# A minibinder at the strand edge of a Listeria DUF600 protein

The starting design was a 72-residue minibinder that laid its second strand alongside a strand of its target, a DUF600 domain-containing protein from Listeria grayi. All structures and binding effects here were computed, not measured, and may be mistaken.

Target sequence: MAKVFEDVFMEIQADMISLGLDYVESQAEKVFIYVSYEESALTFNVFYQIKGKIVTISKVNEVLGNKKNFNKKEVFSILNAGIKELDRIISACKEYDRPIPTEMRLTYDVKANSLKSDYQYEPVYSNTDDKHSSDIFMEWIDAERNKNK

Starting binder sequence: MREVLLAYSYDSTKYLDAVIAEVKEVAKNNPDYTNEQLQVEADKIVKKHMGEPDFEFYGLFLIRVGLDEDDQ

Folding the sequences together gives this model.
Amino acid sequence: MAKVFEDVFMEIQADMISLGLDYVESQAEKVFIYVSYEESALTFNVFYQIKGKIVTISKVNEVLGNKKNFNKKEVFSILNAGIKELDRIISACKEYDRPIPTEMRLTYDVKANSLKSDYQYEPVYSNTDDKHSSDIFMEWIDAERNKNK
Amino acid sequence: MREVLLAYSYDSTKYLDAVIAEVKEVAKNNPDYTNEQLQVEADKIVKKHMGEPDFEFYGLFLIRVGLDEDDQ
């Protein structure tokens, strides 16, 4: 039984969301995944909505009231695993002869069990001299914070 | 294809282009280096330019250095 590209593409995105959910033990309202692939540079990062606040991964324990410290090894493991999932996206796109996204933004609403995905296929930052993918990630965090005012 | 991981503070991108360029240059000049040897050099380059970063804004890049692509 052959899988179609769209099924593989969505399965990998679900795996990316699961990585974000695992870190917060499903205690988030929303999980936001940022993926970038331009000029042989791959990155994966995550931020959350928890108790109505937009928080970066380093602030999750503070907002949840957890006593444990920020764990750099656990965060490294999650981000590295997310990059491996991005590599699965790239491989699937090549296998099925489909264009590879340069950017993916995943927003998962936990209560609604609803995933919104936004893709770009054109250069997002590499055609500029003054931005990197991390600048765009920070801009997205700020934009979501402004929505929650 | 050889690859390295760059751990950095994503609120501080000032030196990131220089780090990436130096890592790519090391890879170009050392075609016999393994991923592990490249990773050791990349870690030195990150430390040289960025020091020990504050991981409050923790980010990770995978950089693919494509000497094999250039070799055809």
């Amino acid at each position: 039984m052959a899988k179609v590209f769209e099924d593989v593409f969505m399965e990998i995105q679900a795996d990316m969301i699961s990585l974000g959910l695992d870190y917060v033990e499903s205690q988030a309202e929303k999980v936001f995944i940022y993926v970038s692939y331009e000029e042989s540079a791959l990155t994966f990062n995550v931020f959350y909505q928890i108790k109505g606040k937009i928080v970066t991964i380093s602030k999750v324990n503070e907002v949840l009231g957890n006593k444990k410290n920020f764990n750099k090894k656990e965060v490294f493991s999650i981000l590295n695993a997310g990059i491996k999932e991005l590599d699965r996206i790239i491989s699937a796109c090549k296998e099925y002869d489909r264009p590879i996204p340069t950017e993916m933004r995943l927003t998962y609403d936990v209560k609604a069990n609803s995933l919104k995905s936004d893709y770009q296929y054109e250069p997002v930052y590499s055609n500029t001299d003054d931005k990197h993918s991390s600048d765009i990630f920070m801009e997205w965090i700020d934009a979501e914070r402004n929505k929650n005012k | 294809m050889r690859e390295v991981l760059l751990a950095y503070s994503y609120d501080s991108t000032k030196y990131l282009d220089a780090v990436i360029a130096e890592v790519k240059e090391v890879a170009k000049n050392n075609p016999d280096y393994t991923n592990e040897q490249l990773q050791v050099e990349a870690d030195k380059i990150v430390k040289k330019h960025m020091g020990e970063p504050d991981f409050e804004f923790y980010g990770l890049f995978l950089i693919r250095v494509g000497l094999d692509e250039d070799d055809q």

Backbone hydrogen bonds joined binder Y58, L60, L62 and R64 to target N45, T43, L42 and S40, respectively. The first three side chains lay along a target helix bearing the nonpolar V75, F76, L79 and I83. Salt bridges flanked this stretch, from binder E56 to target K59 and from binder R64 to target D87. Binder Y8, Y10, L16 and D17 met a second target patch, running from H132 to M138.

Each mutant was built on, and compared with, the best design up to that point, called the current lead.

## The pairing strand and the loop before it

Mutant 1 changed D to Y at position 11 and E to I at position 56, and predicted binding was weaker. Isoleucine kept the backbone hydrogen bond to target S58 but, being uncharged, gave up the salt bridge to target K59. Binder Y11 found no lasting partner, and binder D17 lost its hydrogen bond to target H132. Either edit could have been responsible.

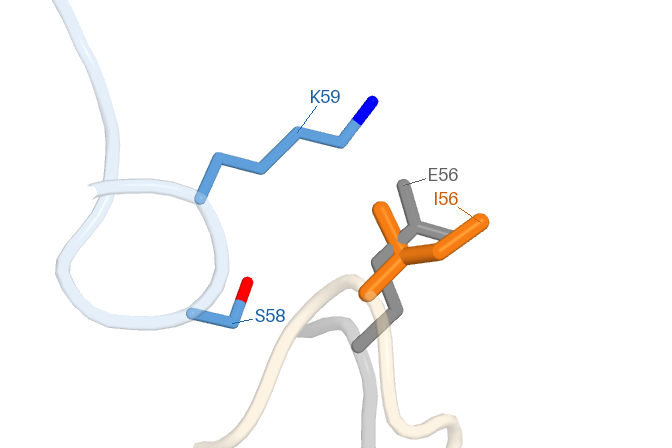
E to I at position 56 beside target S58 and K59, with the old side chain gray, the new one orange and target residues blue. Throughout, dashed lines are the polar contacts of just the one model drawn; the text counts only contacts that most of the models share.

Mutant 2, with I to V at position 20 and L to E at position 62, was predicted to destabilize the complex greatly. Binder L62 had rested against target L42 and I83. Glutamate lost the backbone pairing with target L42 and, as the binder moved, ended up by target F76 and L79. A charge on this oily surface was probably costly, although position 20 also lost a marginal contact with target H132.

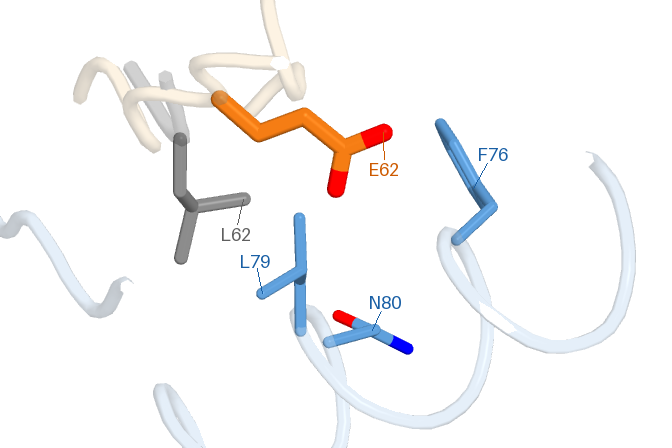
L to E at position 62 near target F76, L79 and N80, with the old binder overlaid on the new pose.

Mutant 3 combined E to D at position 56 with Y to V at position 58 and was computed to be unfavorable. Aspartate lost the links to target S58 and K59. Valine only grazed target F76 and L79, which tyrosine had covered, and lost the backbone bond to target N45. Both replacements may have been too short.

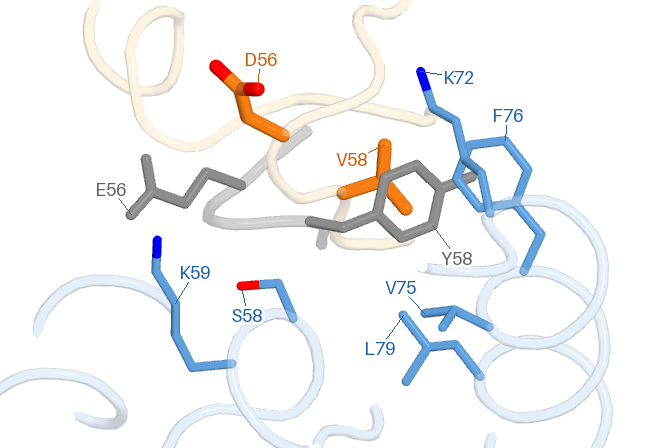
Y to V at position 58 and E to D at position 56, with target S58, K59, V75, F76 and L79.

Mutant 4 changed K to R at position 28 and F to W at position 61, and predicted affinity was much higher. Position 28 stayed out of the interface. Where phenylalanine had met only target T43, the larger tryptophan also reached target Y34, N45, S133, S134 and F137, hydrogen-bonding to S133. That made it the likelier contributor, though it was not tested alone.

Both edits were carried into the current lead, whose strand sat two residues out of its former register. Binder L60 now bonded to target N45, binder L62 to target T43, and binder R64 to target L42.

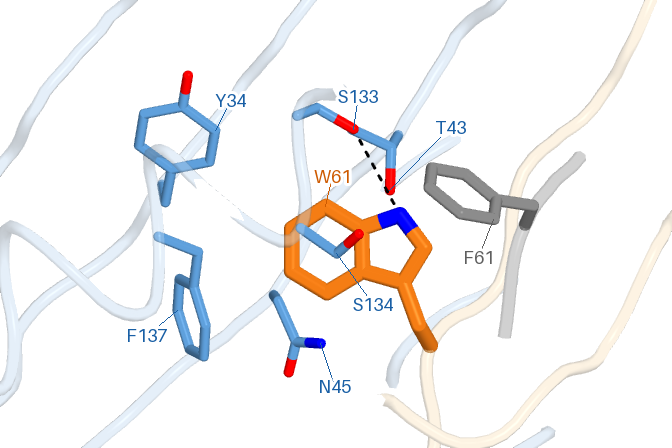
F to W at position 61 among target Y34, T43, N45, S133, S134 and F137, with the old binder overlaid on the new pose.

## The nonpolar helix face and the surrounding polar contacts

Mutant 5 carried L to S at position 62 and D to F at position 71, a pair predicted to impair binding. In the new register, binder L62 had covered target F76, L79, N80 and I83. The small, polar serine retained only I83 of these, and the binder shifted. Position 71 made no stable contact either way, so lost nonpolar coverage was the likely cause.

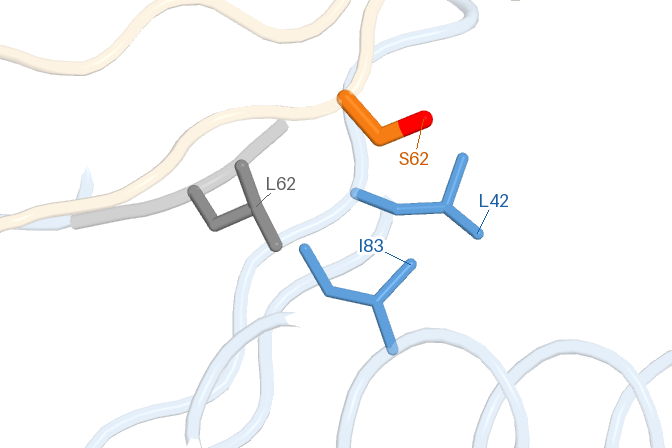
L to S at position 62 by target L42 and I83, with the old binder overlaid on the new pose.

Mutant 6 changed Y to H at position 10, L to I at position 16 and R to Y at position 64. Predicted binding was much weaker. Histidine lost the hydrogen bond to target D135, while binder Y64 kept its backbone pairing but could not form the salt bridge to target D87. Position 16 still met target H132. The two polar losses plausibly added up.

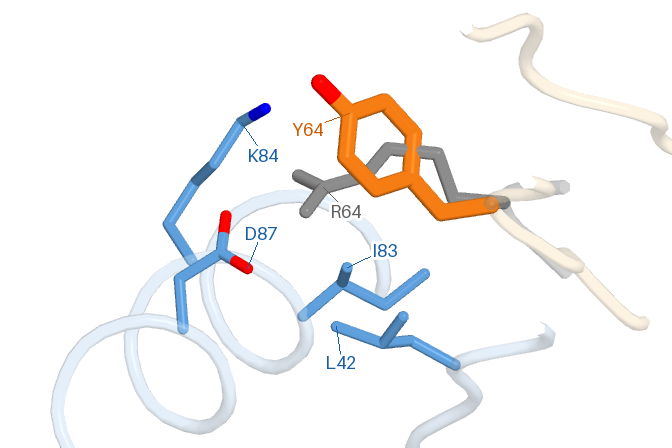
R to Y at position 64, with target L42, I83, K84 and D87.

In mutant 7, L to F at position 16, K to Y at position 24 and L to Y at position 62 were computed to be strongly unfavorable. Binder F16 only brushed target H132, and position 24 remained off the interface. Binder Y62 lost both the contact with target L79 and the backbone bond to target T43. The cost could not be assigned to one edit.

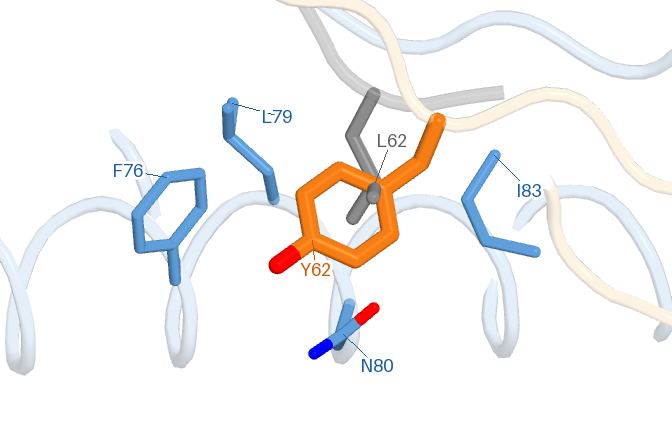
L to Y at position 62, with target F76, L79, N80 and I83.

Mutant 8 changed L to P at position 5, Y to I at position 10 and Q to L at position 72, and predicted affinity was far lower. Proline lost contact with target F76 and, lacking a backbone NH, may have disturbed the binder's first strand. Isoleucine offered no hydroxyl for target D135. The binder moved, while its last residue stayed unengaged.

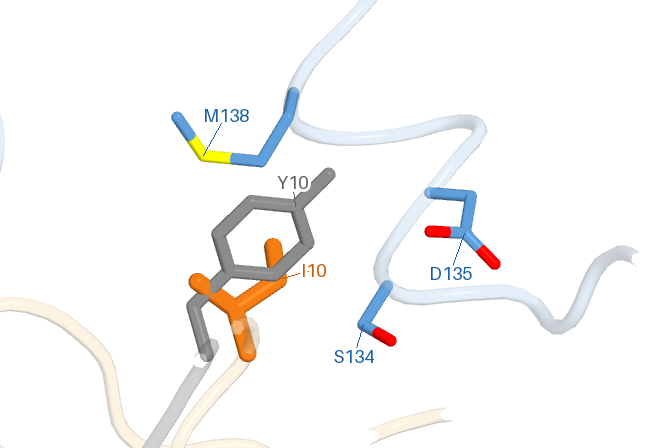
Y to I at position 10, with target S134, D135 and M138.

Mutant 9 combined E to Y at position 56, L to Y at position 62 and D to T at position 71. Predicted binding was essentially unchanged, and the current lead was kept. Binder E56 had already lost its salt bridge in this lead, and tyrosine there spread across target S58, K59, E62 and F70, hydrogen-bonding to E62. Binder Y62 again lost the bond to target T43 but this time retained target L79, while position 71 stayed clear. Gains in the loop may have offset losses along the strand.

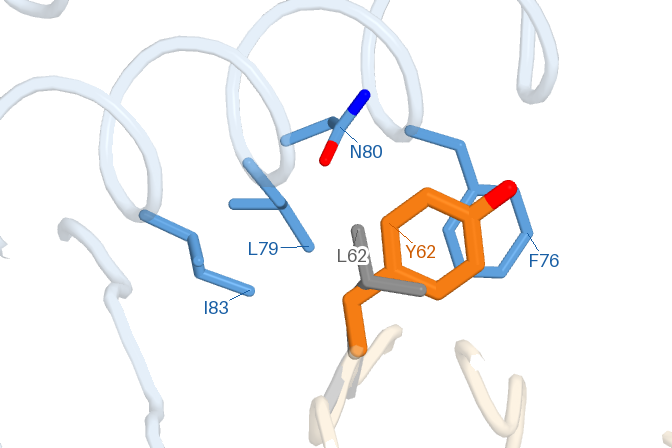
L to Y at position 62 against target F76, L79, N80 and I83.

Mutant 10, with Y to F at position 10, L to V at position 60 and R to H at position 64, was predicted to destabilize the complex. The hydrogen bond to target D135 and the salt bridge to target D87 disappeared, as in mutant 6. The strand also slid back to its starting register, taking binder V60 away from target V75 and toward I83.

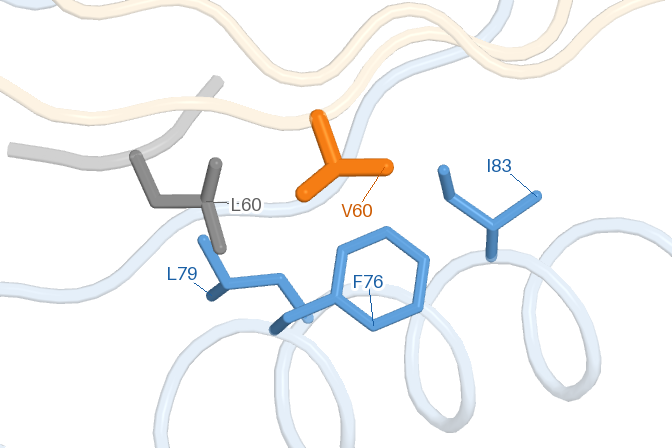
L to V at position 60 by target F76, L79 and I83, with the old binder overlaid on the new pose.

## Between the target strand and the H132 to M138 patch

Mutant 11 changed F to G at position 57 and W to F at position 61, and was predicted to impair binding severely. Glycine lost a backbone bond to target K59 and may have loosened the loop. In the repositioned binder, phenylalanine touched just target T43 and H132, giving up tryptophan's broad reach and its hydrogen bond.

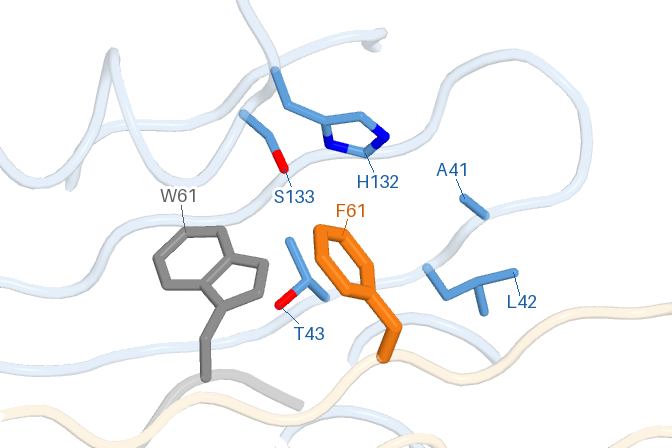
W to F at position 61 near target T43, H132 and S133, with the old binder overlaid on the new pose.

For mutant 12, with W to T at position 61 and V to N at position 65, predicted affinity was much lower. Threonine hydrogen-bonded to target T43, and asparagine settled against target S40 as the binder shifted. These contacts apparently could not replace the surface that an aromatic ring had covered.

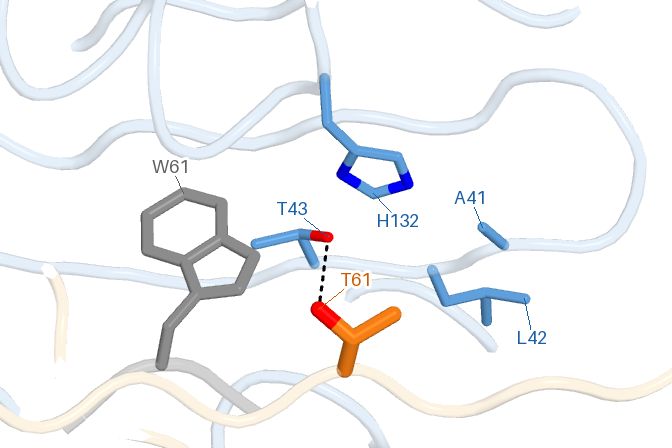
W to T at position 61 near target A41, L42, T43 and H132, with the old binder overlaid on the new pose.

Mutant 13 changed L to Y at position 5, T to N at position 13 and W to F at position 61, and was predicted to stabilize the complex. Binder Y5 traded target F76 for contact with I83 and a hydrogen bond to N80. The new asparagine bonded to both target S134 and D135, where threonine had bonded only to S134.

Binder F61 now lay against target S134, F137 and M138, quite unlike its placement in mutant 11, so its fit appeared to depend on the accompanying edits. All three edits went forward together as the current lead.

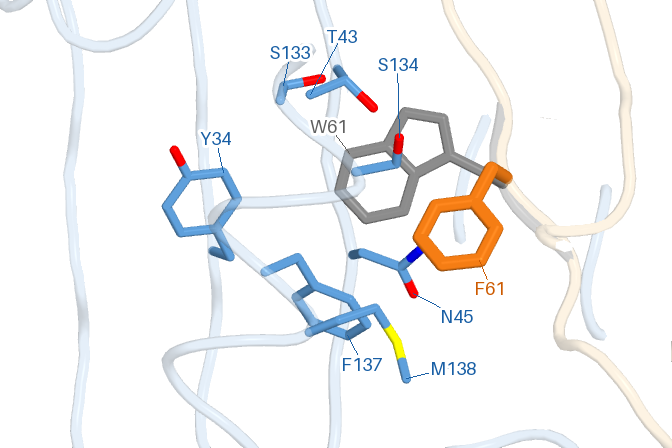
W to F at position 61 among target Y34, T43, N45, S133, S134, F137 and M138.

Mutant 14 paired L to E at position 16 with V to H at position 65 and was computed to be highly unfavorable. Glutamate still met target H132, and histidine made fuller contact with target S40, so local contacts explained little. The binder moved, however, and its Y8 and Y10 lost their hydrogen bonds to target S134 and D135.

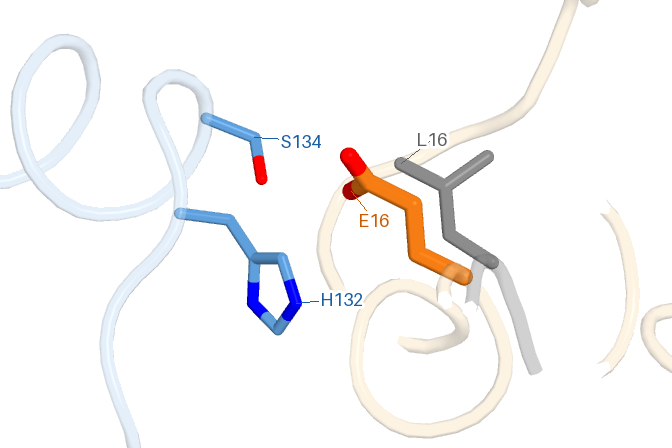
L to E at position 16, with target H132 and S134.

Mutant 15 changed N to F at position 13 and F to I at position 55, and predicted binding was weaker. Binder I55 preserved the contacts with target F70 and K72. Binder F13 covered target S134, D135 and M138, but its ring could not replace asparagine's hydrogen bonds, suggesting that this spot preferred a polar partner. Binder D17 also lost its bond to target H132.

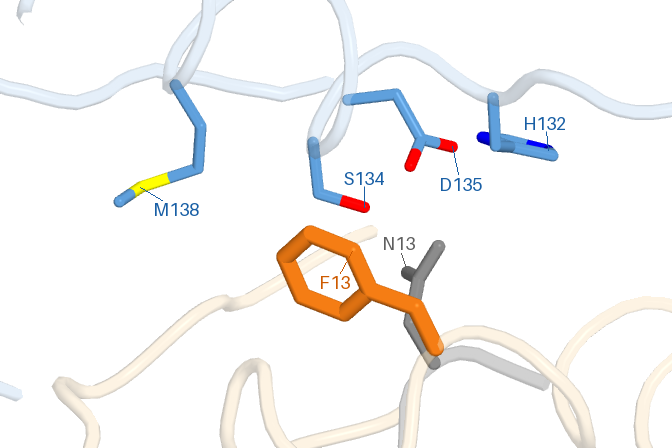
N to F at position 13, with target H132, S134, D135 and M138.

## Both faces of the pairing strand

In mutant 16, L to A at position 60 and R to D at position 64 were predicted to destabilize the complex greatly. The binder shifted, and alanine touched only target L79, whereas leucine had covered target V75 and F76. Aspartate lost the pairing with target L42 and had the wrong charge to bridge to target D87. Both changes probably contributed.

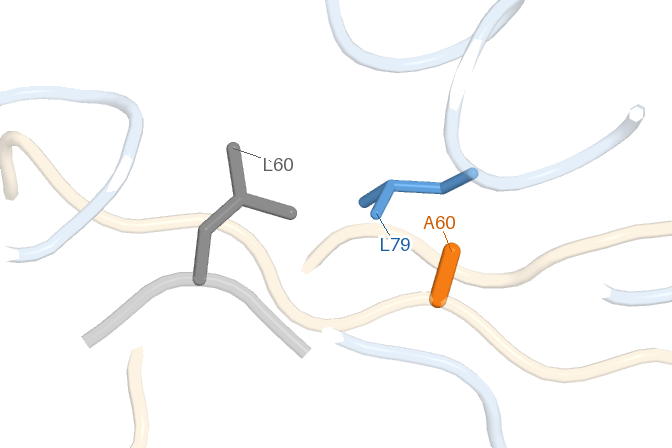
L to A at position 60 beside target L79, with the old binder overlaid on the new pose.

Mutant 17 changed D to E at position 17 and L to A at position 62, and predicted affinity was lower. The longer acid lost the hydrogen bond to target H132. Alanine kept the backbone bond to target T43 and still met target F76 and L79, but fell short of N80 and I83. Binder Y5 also lost its bond to target N80.

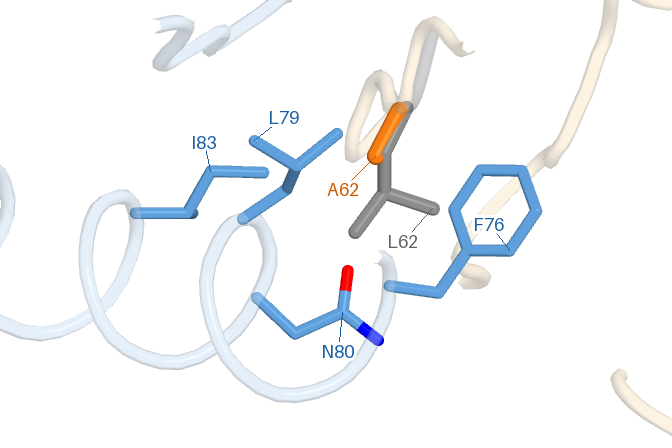
L to A at position 62, with target F76, L79, N80 and I83.

Mutant 18, with F to K at position 57 and I to V at position 63, left predicted binding about the same and was not carried forward. Position 57 only skimmed target K59 with either side chain. Valine made modest contact with target A41 and T43, perhaps balancing the backbone bonds lost at binder E56 and L62.

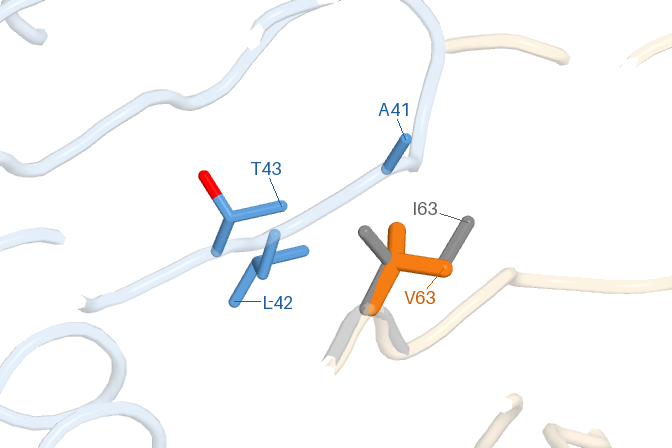
I to V at position 63, with target A41, L42 and T43.

Mutant 19 changed Y to E at position 5 and F to V at position 61, and predicted binding was far weaker. Glutamate kept the hydrogen bond to target N80 but lost contact with target I83. Valine sat by target A41 and T43, away from S134, F137 and M138. The binder adopted a different pose, possibly because both rings had helped to seat it.

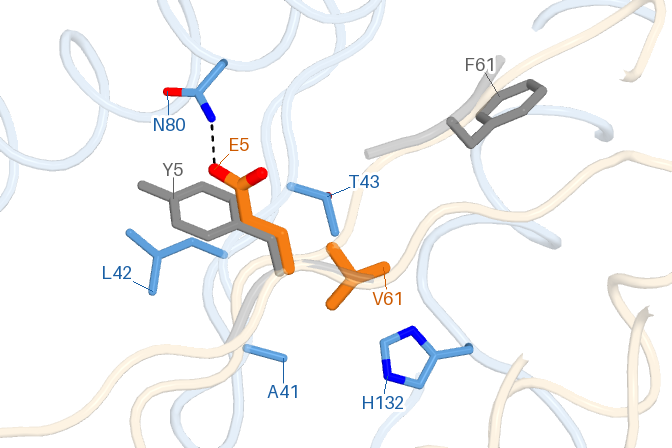
F to V at position 61 and Y to E at position 5 near target A41, T43 and N80, with the old binder overlaid on the new pose.

## The interface as a whole

The best design was mutant 13, with a confidently modelled interface and much stronger predicted binding than the start. Its net edits were L to Y at position 5, T to N at position 13 and K to R at position 28. Position 61 had returned to phenylalanine, now with different target partners.

Final binder sequence: MREVYLAYSYDSNKYLDAVIAEVKEVARNNPDYTNEQLQVEADKIVKKHMGEPDFEFYGLFLIRVGLDEDDQ

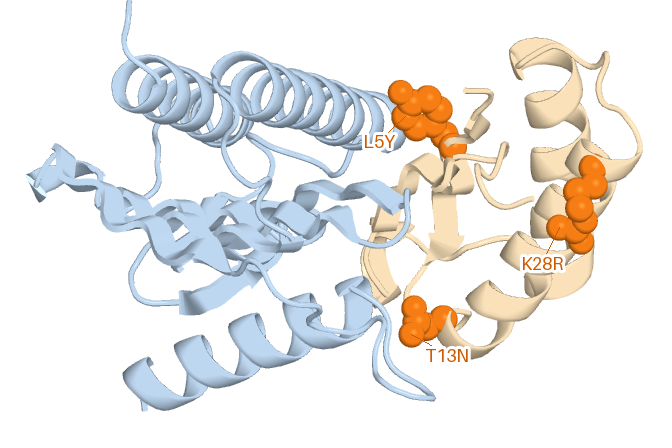
The final complex, with the target pale blue, the binder pale orange and side chains that differ from the start as orange spheres.

The predictions favored a binder strand paired with target S40 to N45 through the backbones of binder positions 60, 62, 64 and 66. Leucines at 60 and 62 covered the nonpolar helix face, although tyrosine at 62 was tolerated in one combination. Arginine at 64 matched target D87, and an aromatic ring at 61 did best when it reached target S134 and F137.

Around that core, the favored binder had tyrosine at 5 for target N80 and I83, hydrogen-bonding side chains at 10 and 13 for the target S134 and D135 patch, and L16 and D17 beside target H132. Because edits always came in groups, these preferences remained inferences. On that footing, the predictions argued against small side chains at binder positions 60 to 62, acids at 5, 16, 62 or 64, proline at 5, glycine at 57, and giving up the polar links to target D87 and D135.